Designing a minibinder for a bacterial stress-response A/B barrel protein

The target is a bacterial stress-response A/B barrel domain-containing protein.

Target sequence: MFRHVVMFTWTEDATEDQKAEVATRLRELPAVIGQLRDYVVGADAGINEGNFDFAVVADFDSPEDYLVYRDHPTHRAVIAEFIAPIVASRAAVQYAF

Starting binder: QSAYELLIELARESYPDEELKEEFYKLIERLANDKEDEEFYRLLYYYLSRVFKKLKKSSDEKERAKLIKRMKSILQAANI

The two are predicted to dock like this:
């Protein structure tokens, strides 16, 4: 199994509707990208200070299956149309398990 | 003017930061191999250029660092 983890912070001018749209659009990806084995996204709960604002955890059978997701036109559309307008910072890690 | 030419021009102006420059060239290399998704690269250019415009007007070091980090983050989201 291969796990891809990404976290974002949003810009201060990001609206609640813009943030919710990111989650909505990302949650549609498992229906069109068969390589996604498990796909969980969500906003930070706000319990601790200093956390990122949003996280994506995506599981695949292999790194090759992750590459299909990475370059998938539906995923790229979410990046360009909904994430790029409001992203302030990004961190990621990927690992086999 | 193509998305390729627009992104190269923007990369040249962002040269002072080595990591930002590297992220731009990664995206440009992908574009050279993926000519059929011009709209994706044009949208990225649009948002990157808006951030860069703010960067050019800013003299505050903390704000400049945030804007550079934002440009890197947009590029990284597109490349990974």
């Amino acid at each position: 199994m291969f796990r891809h983890v990404v976290m974002f912070t949003w810009t201060e001018d990001a609206t609640e509707d813009q943030k919710a749209e990111v989650a909505t659009r990302l949650r549609e990806l498992p229906a069109v990208i068969g390589q996604l084995r498990d796909y969980v996204v969500g906003a930070d709960a706000g319990i601790n200070e200093g956390n990122f604002d949003f996280a994506v955890v995506a599981d695949f059978d292999s790194p090759e299956d992750y590459l299909v997701y990475r370059d998938h036109p539906t995923h790229r559309a979410v990046i360009a149309e909904f994430i790029a307008p409001i992203v302030a910072s990004r961190a990621a890690v990927q690992y086999a398990f | 003017q193509s998305a390729y030419e627009l992104l190269i021009e923007l990369a040249r102006e962002s040269y002072p930061d080595e990591e930002l420059k590297e992220e731009f060239y990664k995206l440009i290399e992908r574009l050279a191999n993926d000519k059929e998704d011009e709209e994706f690269y044009r949208l990225l250019y649009y948002y990157l250029s808006r951030v860069f415009k703010k960067l050019k007007k800013s003299s505050d070091e903390k704000e400049r660092a945030k804007l550079i980090k934002r440009m890197k983050s947009i590029l990284q989201a597109a490349n990974i």

Nothing here is measured experimentally; all structures and binding effects are computational predictions.

The first trial is Arg30→Tyr, in the binder's second helix. The arginine forms a salt bridge with target Asp71 but lies near the like charges of target Arg70 and Arg76. With this mutation, the target is predicted to find the binder an essentially unchanged partner, so the starting design remains the parent, the best design so far. The tyrosine touches all three residues and hydrogen bonds to Asp71 and Arg76, apparently an even trade.

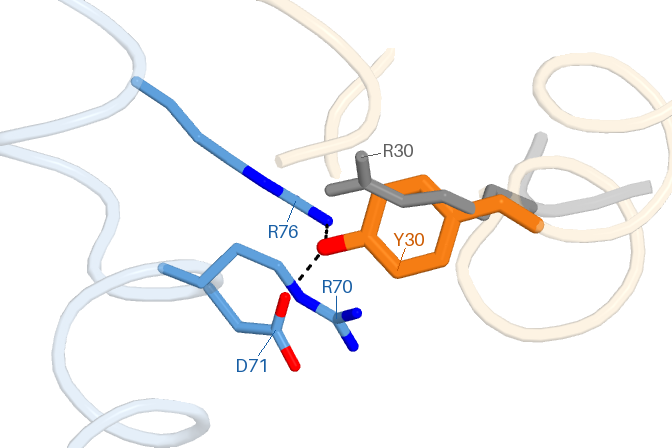
Arg30→Tyr, with the old side chain in gray, the new one in orange, and target Arg70, Asp71 and Arg76 in blue. Only one of the repeated predictions is pictured each time, with dashes for its possible hydrogen bonds; the description keeps to bonds found in a majority of the models.

Ala77→Val changes a fourth-helix residue that only grazes target Phe8, Ile79 and Arg90. The mutant is expected to bind much as the parent does and is not kept. Valine rests against all three, but perhaps buries too little extra surface to matter.

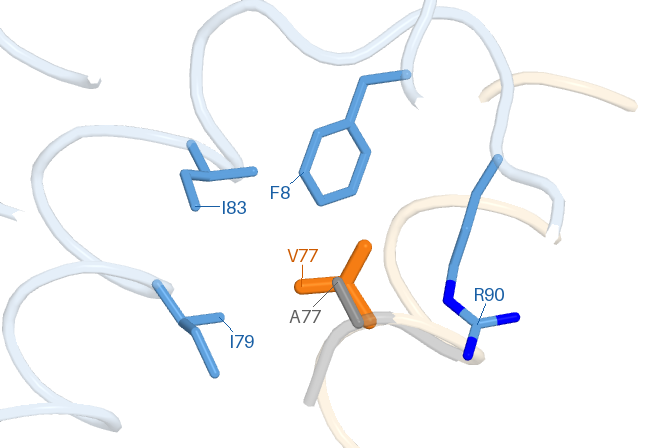
Ala77→Val with target Phe8, Ile79, Ile83 and Arg90.

Ile74→Phe, in the same helix, replaces a side chain lying against target Ala84. It is a large predicted setback for binding and is dropped. No reliable bound arrangement emerges, so there are no new contacts to inspect. The rigid ring may simply be too bulky here.

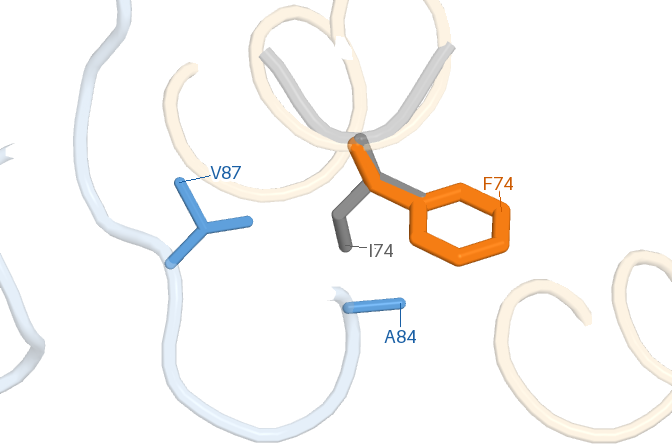
Ile74→Phe with target Ala84 and Val87.

Asp37→Glu lengthens a loop residue that leans on target Arg76 and forms a salt bridge with it. The target is expected to hold this binder about as tightly as before, and the parent stays. Glutamate still touches Arg76 but loses the bridge, which suggests that this charge pair is dispensable.

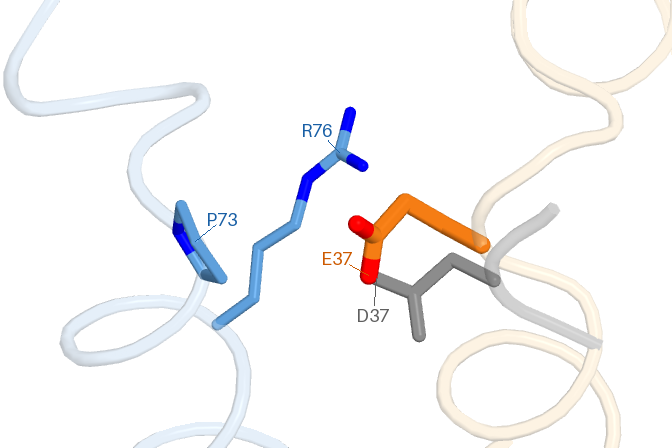
Asp37→Glu with target Pro73 and Arg76.

Lys69→Glu reverses a charge in the fourth helix, where the lysine touches target Ser89. The mutant is predicted to bind more avidly and becomes the parent. Glutamate makes the same contact, so the contacts do not explain the gain. A negative charge may be better suited to the neighborhood of target Arg90.

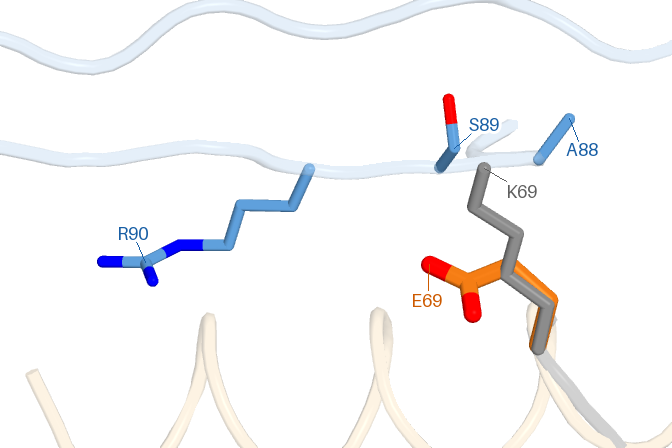
Lys69→Glu with target Ala88, Ser89 and Arg90.

Tyr47→Ser/Ala77→Thr alters two helices. Tyr47, in the third, covers target Ala84 and Pro85, while Ala77 skims target Phe8, Ile79 and Arg90. The pair is computed to be neutral for binding and is not carried forward. Serine keeps only the Ala84 contact, and threonine reaches Phe8 and Ile79. A loss may cancel a gain, or neither may matter much.

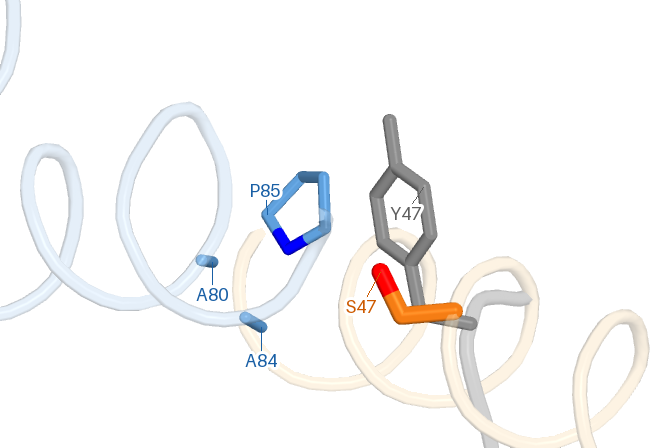
Tyr47→Ser with target Ala80, Ala84 and Pro85.

Ser73→Asp affects a fourth-helix serine that sits against target Ser89 and hydrogen bonds to the backbone of target Arg90. The target is predicted to find this a far looser partner, and the serine stays. The complex cannot be modelled with confidence. Plausibly, a larger, charged group fits poorly so close to the target's strand.

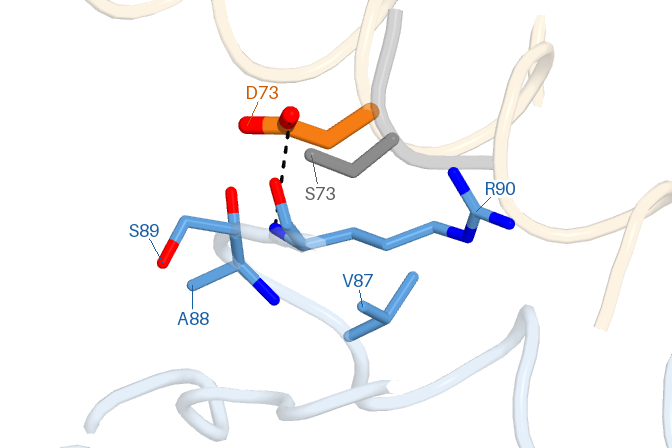
Ser73→Asp with target Val87, Ala88, Ser89 and Arg90.

Gln76→Glu, one turn further along, replaces a residue resting on target Arg90. The mutant is expected to bind less avidly than the parent and is discarded. Although an acid beside an arginine looks attractive, the glutamate hardly reaches it and forms no salt bridge. Binder Glu39 also ends up near the like charge of target Glu81, and either change could contribute.

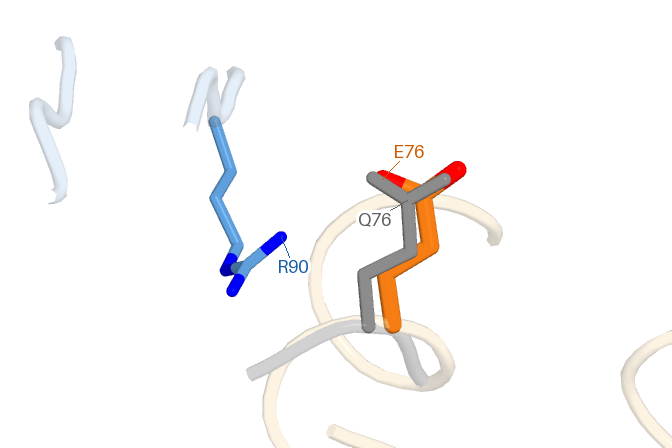
Gln76→Glu with target Arg90.

Asp37→Gln/Ala77→Leu replaces the loop aspartate paired with target Arg76 and the alanine just brushing target Phe8, Ile79 and Arg90. Together they are a predicted improvement for binding, and both enter the parent. Gln37 touches target Pro73 and Arg76, hydrogen bonding to Arg76 and the Asp71 backbone. Leu77 settles against target Ile79, Ile83 and Ala84. The binder's tail also engages, with the Asn79 backbone bonding to target Tyr66 and Arg90 and Ile80 meeting target Phe8, while binder Leu44 and Ile74 lose contacts. Better hydrophobic filling and new hydrogen bonds could both help, but neither mutation is tested alone.

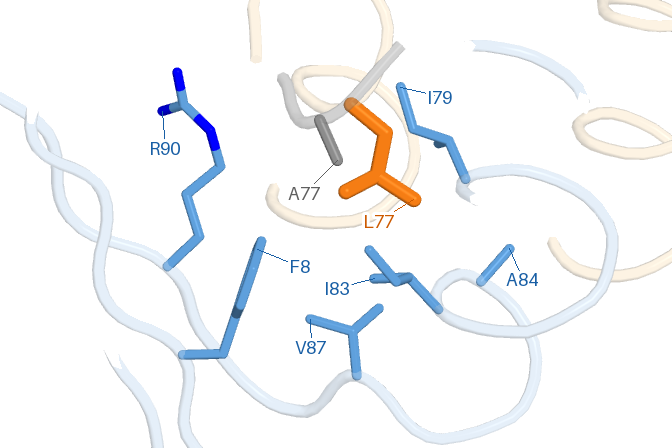
Ala77→Leu with target Phe8, Ile79, Ile83, Ala84, Val87 and Arg90.

Gln37→Met removes the amide that bonds to target Asp71 and Arg76. The target is predicted to find the binder an equally good partner, so glutamine stays. Methionine still lies against Pro73 and Arg76 without those bonds, suggesting that they are not essential.

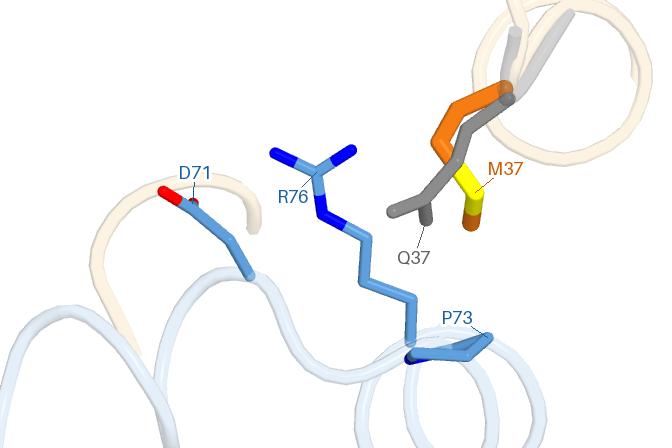
Gln37→Met with target Asp71, Pro73 and Arg76.

Arg30→Ser shortens the arginine that pairs with target Asp71 near target Arg70 and Arg76. The mutant's computed binding is about the same, and the parent stands. Serine makes only glancing contact with Arg76. Losing the attraction and the repulsion together may leave little net effect.

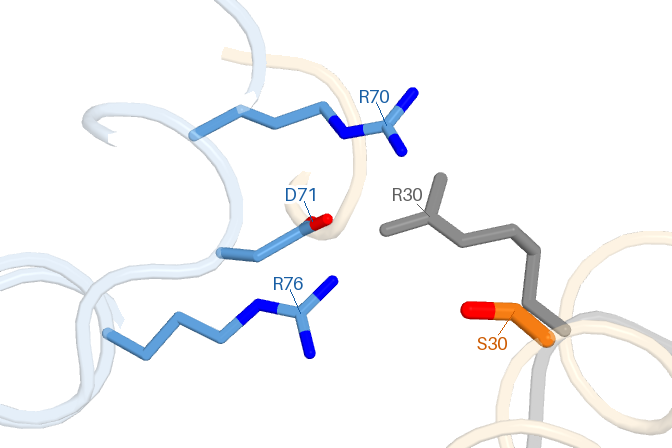
Arg30→Ser with target Arg70, Asp71 and Arg76.

Ile80→Gln changes the binder's C-terminal residue, which now touches target Phe8 and Ile79. It is a predicted improvement for binding and joins the parent. Glutamine keeps both contacts, adds target Val6 and His75, and hydrogen bonds to target Arg90, while its backbone bonds to target His4. Binder Arg30 loses its salt bridge. The site mixes greasy and polar groups, which probably suits a flexible side chain with a polar tip.

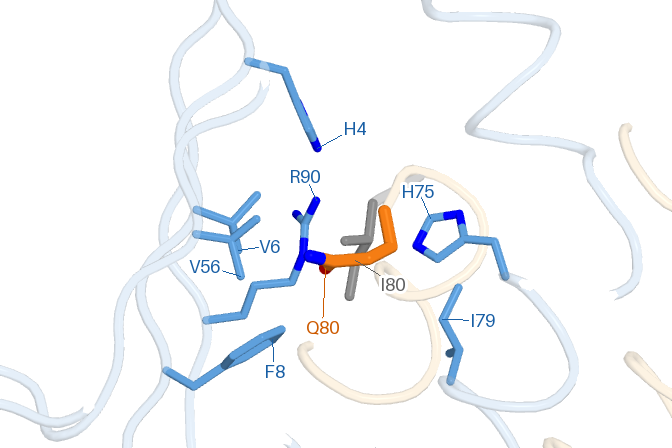
Ile80→Gln with target His4, Val6, Phe8, Val56, His75, Ile79 and Arg90.

Ala78→Val enlarges a fourth-helix residue that scarcely reaches target Arg70. The target is expected to find this an unchanged partner, and alanine is retained. Valine only brushes target Arg70 and Arg76, so the position seems peripheral.

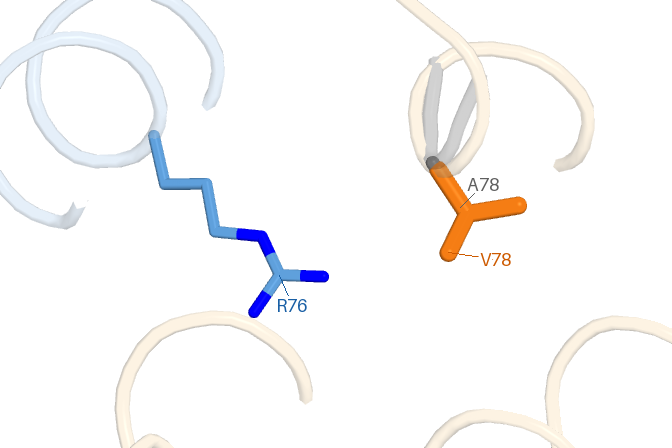
Ala78→Val with target Arg76.

Glu29→Arg reverses a second-helix charge that has no consistent contact with the target. The mutant is predicted to bind like the parent and is not kept. Arginine finds no lasting partner either, which probably explains the indifference.

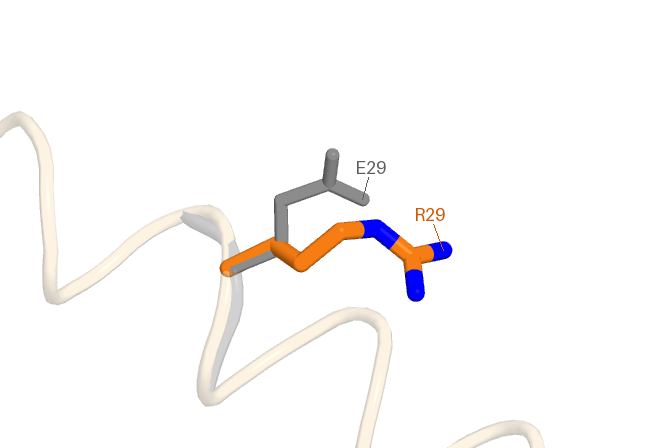
Glu29→Arg, with no target residue near enough to draw.

Phe40→Met replaces a third-helix ring lying across target Arg76, Ile79 and Ala80. It is a large setback for modelled binding and is rejected. Methionine keeps Arg76 and Ala80 but misses Ile79, and binder Gln37 and Tyr47 lose contacts too. Gains at binder Arg30, Leu43 and Leu44 evidently do not compensate. The broad ring probably seats the binder on this target helix.

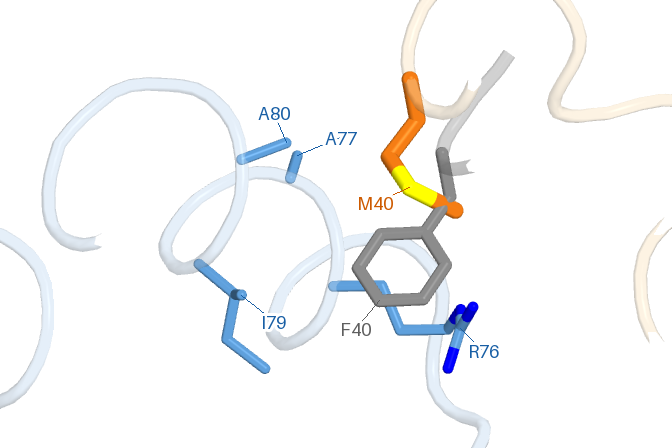
Phe40→Met with target Arg76, Ala77, Ile79 and Ala80.

Asp34→Trp changes a loop residue that forms a salt bridge with target Arg76. The target is predicted to find this a looser partner, so the parent stays. Tryptophan makes no stable target contact, and binder Tyr41 loses its hydrogen bond to Arg76. The missing charge pair is a likely cause.

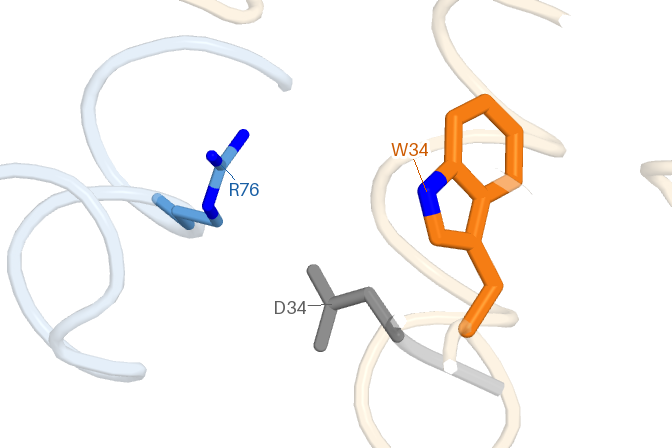
Asp34→Trp with target Arg76.

Tyr47→Trp enlarges the ring covering target Ala84 and Pro85. The mutant is expected to bind about as well as the parent and is not adopted. Tryptophan covers the same residues, so its extra area apparently goes unused.

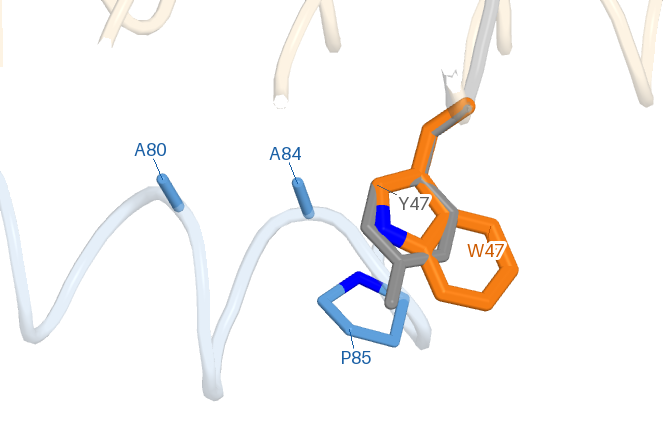
Tyr47→Trp with target Ala80, Ala84 and Pro85.

Asp34→Tyr puts a different ring in place of the aspartate paired with target Arg76. It is a predicted setback for binding and is dropped. Tyrosine only skims target Arg70 and Asp71. As with tryptophan here, the binder's Ala78 backbone gains a hydrogen bond to Arg76, which seems a poor substitute for the salt bridge.

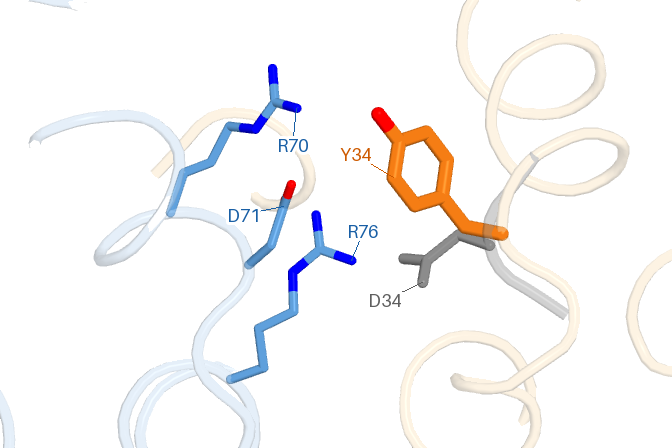
Asp34→Tyr with target Arg70, Asp71 and Arg76.

The best design carries Asp37→Gln/Lys69→Glu/Ala77→Leu/Ile80→Gln. It is predicted to bind far better than the starting binder, and its interface is modelled with confidence.

Final binder: QSAYELLIELARESYPDEELKEEFYKLIERLANDKEQEEFYRLLYYYLSRVFKKLKKSSDEKERAKLIERMKSILQLANQ

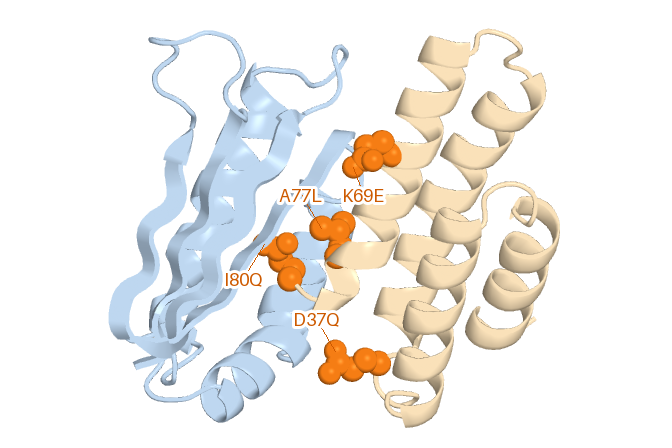
The whole final complex, with the target in pale blue, the binder in pale orange and the side chains that differ from the start as orange spheres.

The predictions favor a binder that holds the target helix around Arg76, Ile79 and Ala80 with an aromatic ring at binder position 40 and an acid at 34. They also favor glutamine at 80, in the partly polar site around target His4, Phe8 and Arg90, and glutamate over lysine at 69. Leucine at 77, on the target's hydrophobic patch, is favored together with glutamine at 37, although methionine serves about as well at 37. Along the target strand bearing Ser89 and Arg90, the preference is for a small serine at binder position 73 and a neutral glutamine at 76. Binder Tyr41, Leu43, Arg70 and Asn79 also contact the target, but their importance is untested, while positions 29, 30, 47 and 78 tolerate the substitutions tried.

The predictions argue most strongly against methionine at 40, aspartate at 73 and phenylalanine at 74, and also against aromatic rings at 34 and glutamate at 76. A nearby target arginine is not enough reason to add an acid, since the side chain also has to fit its site.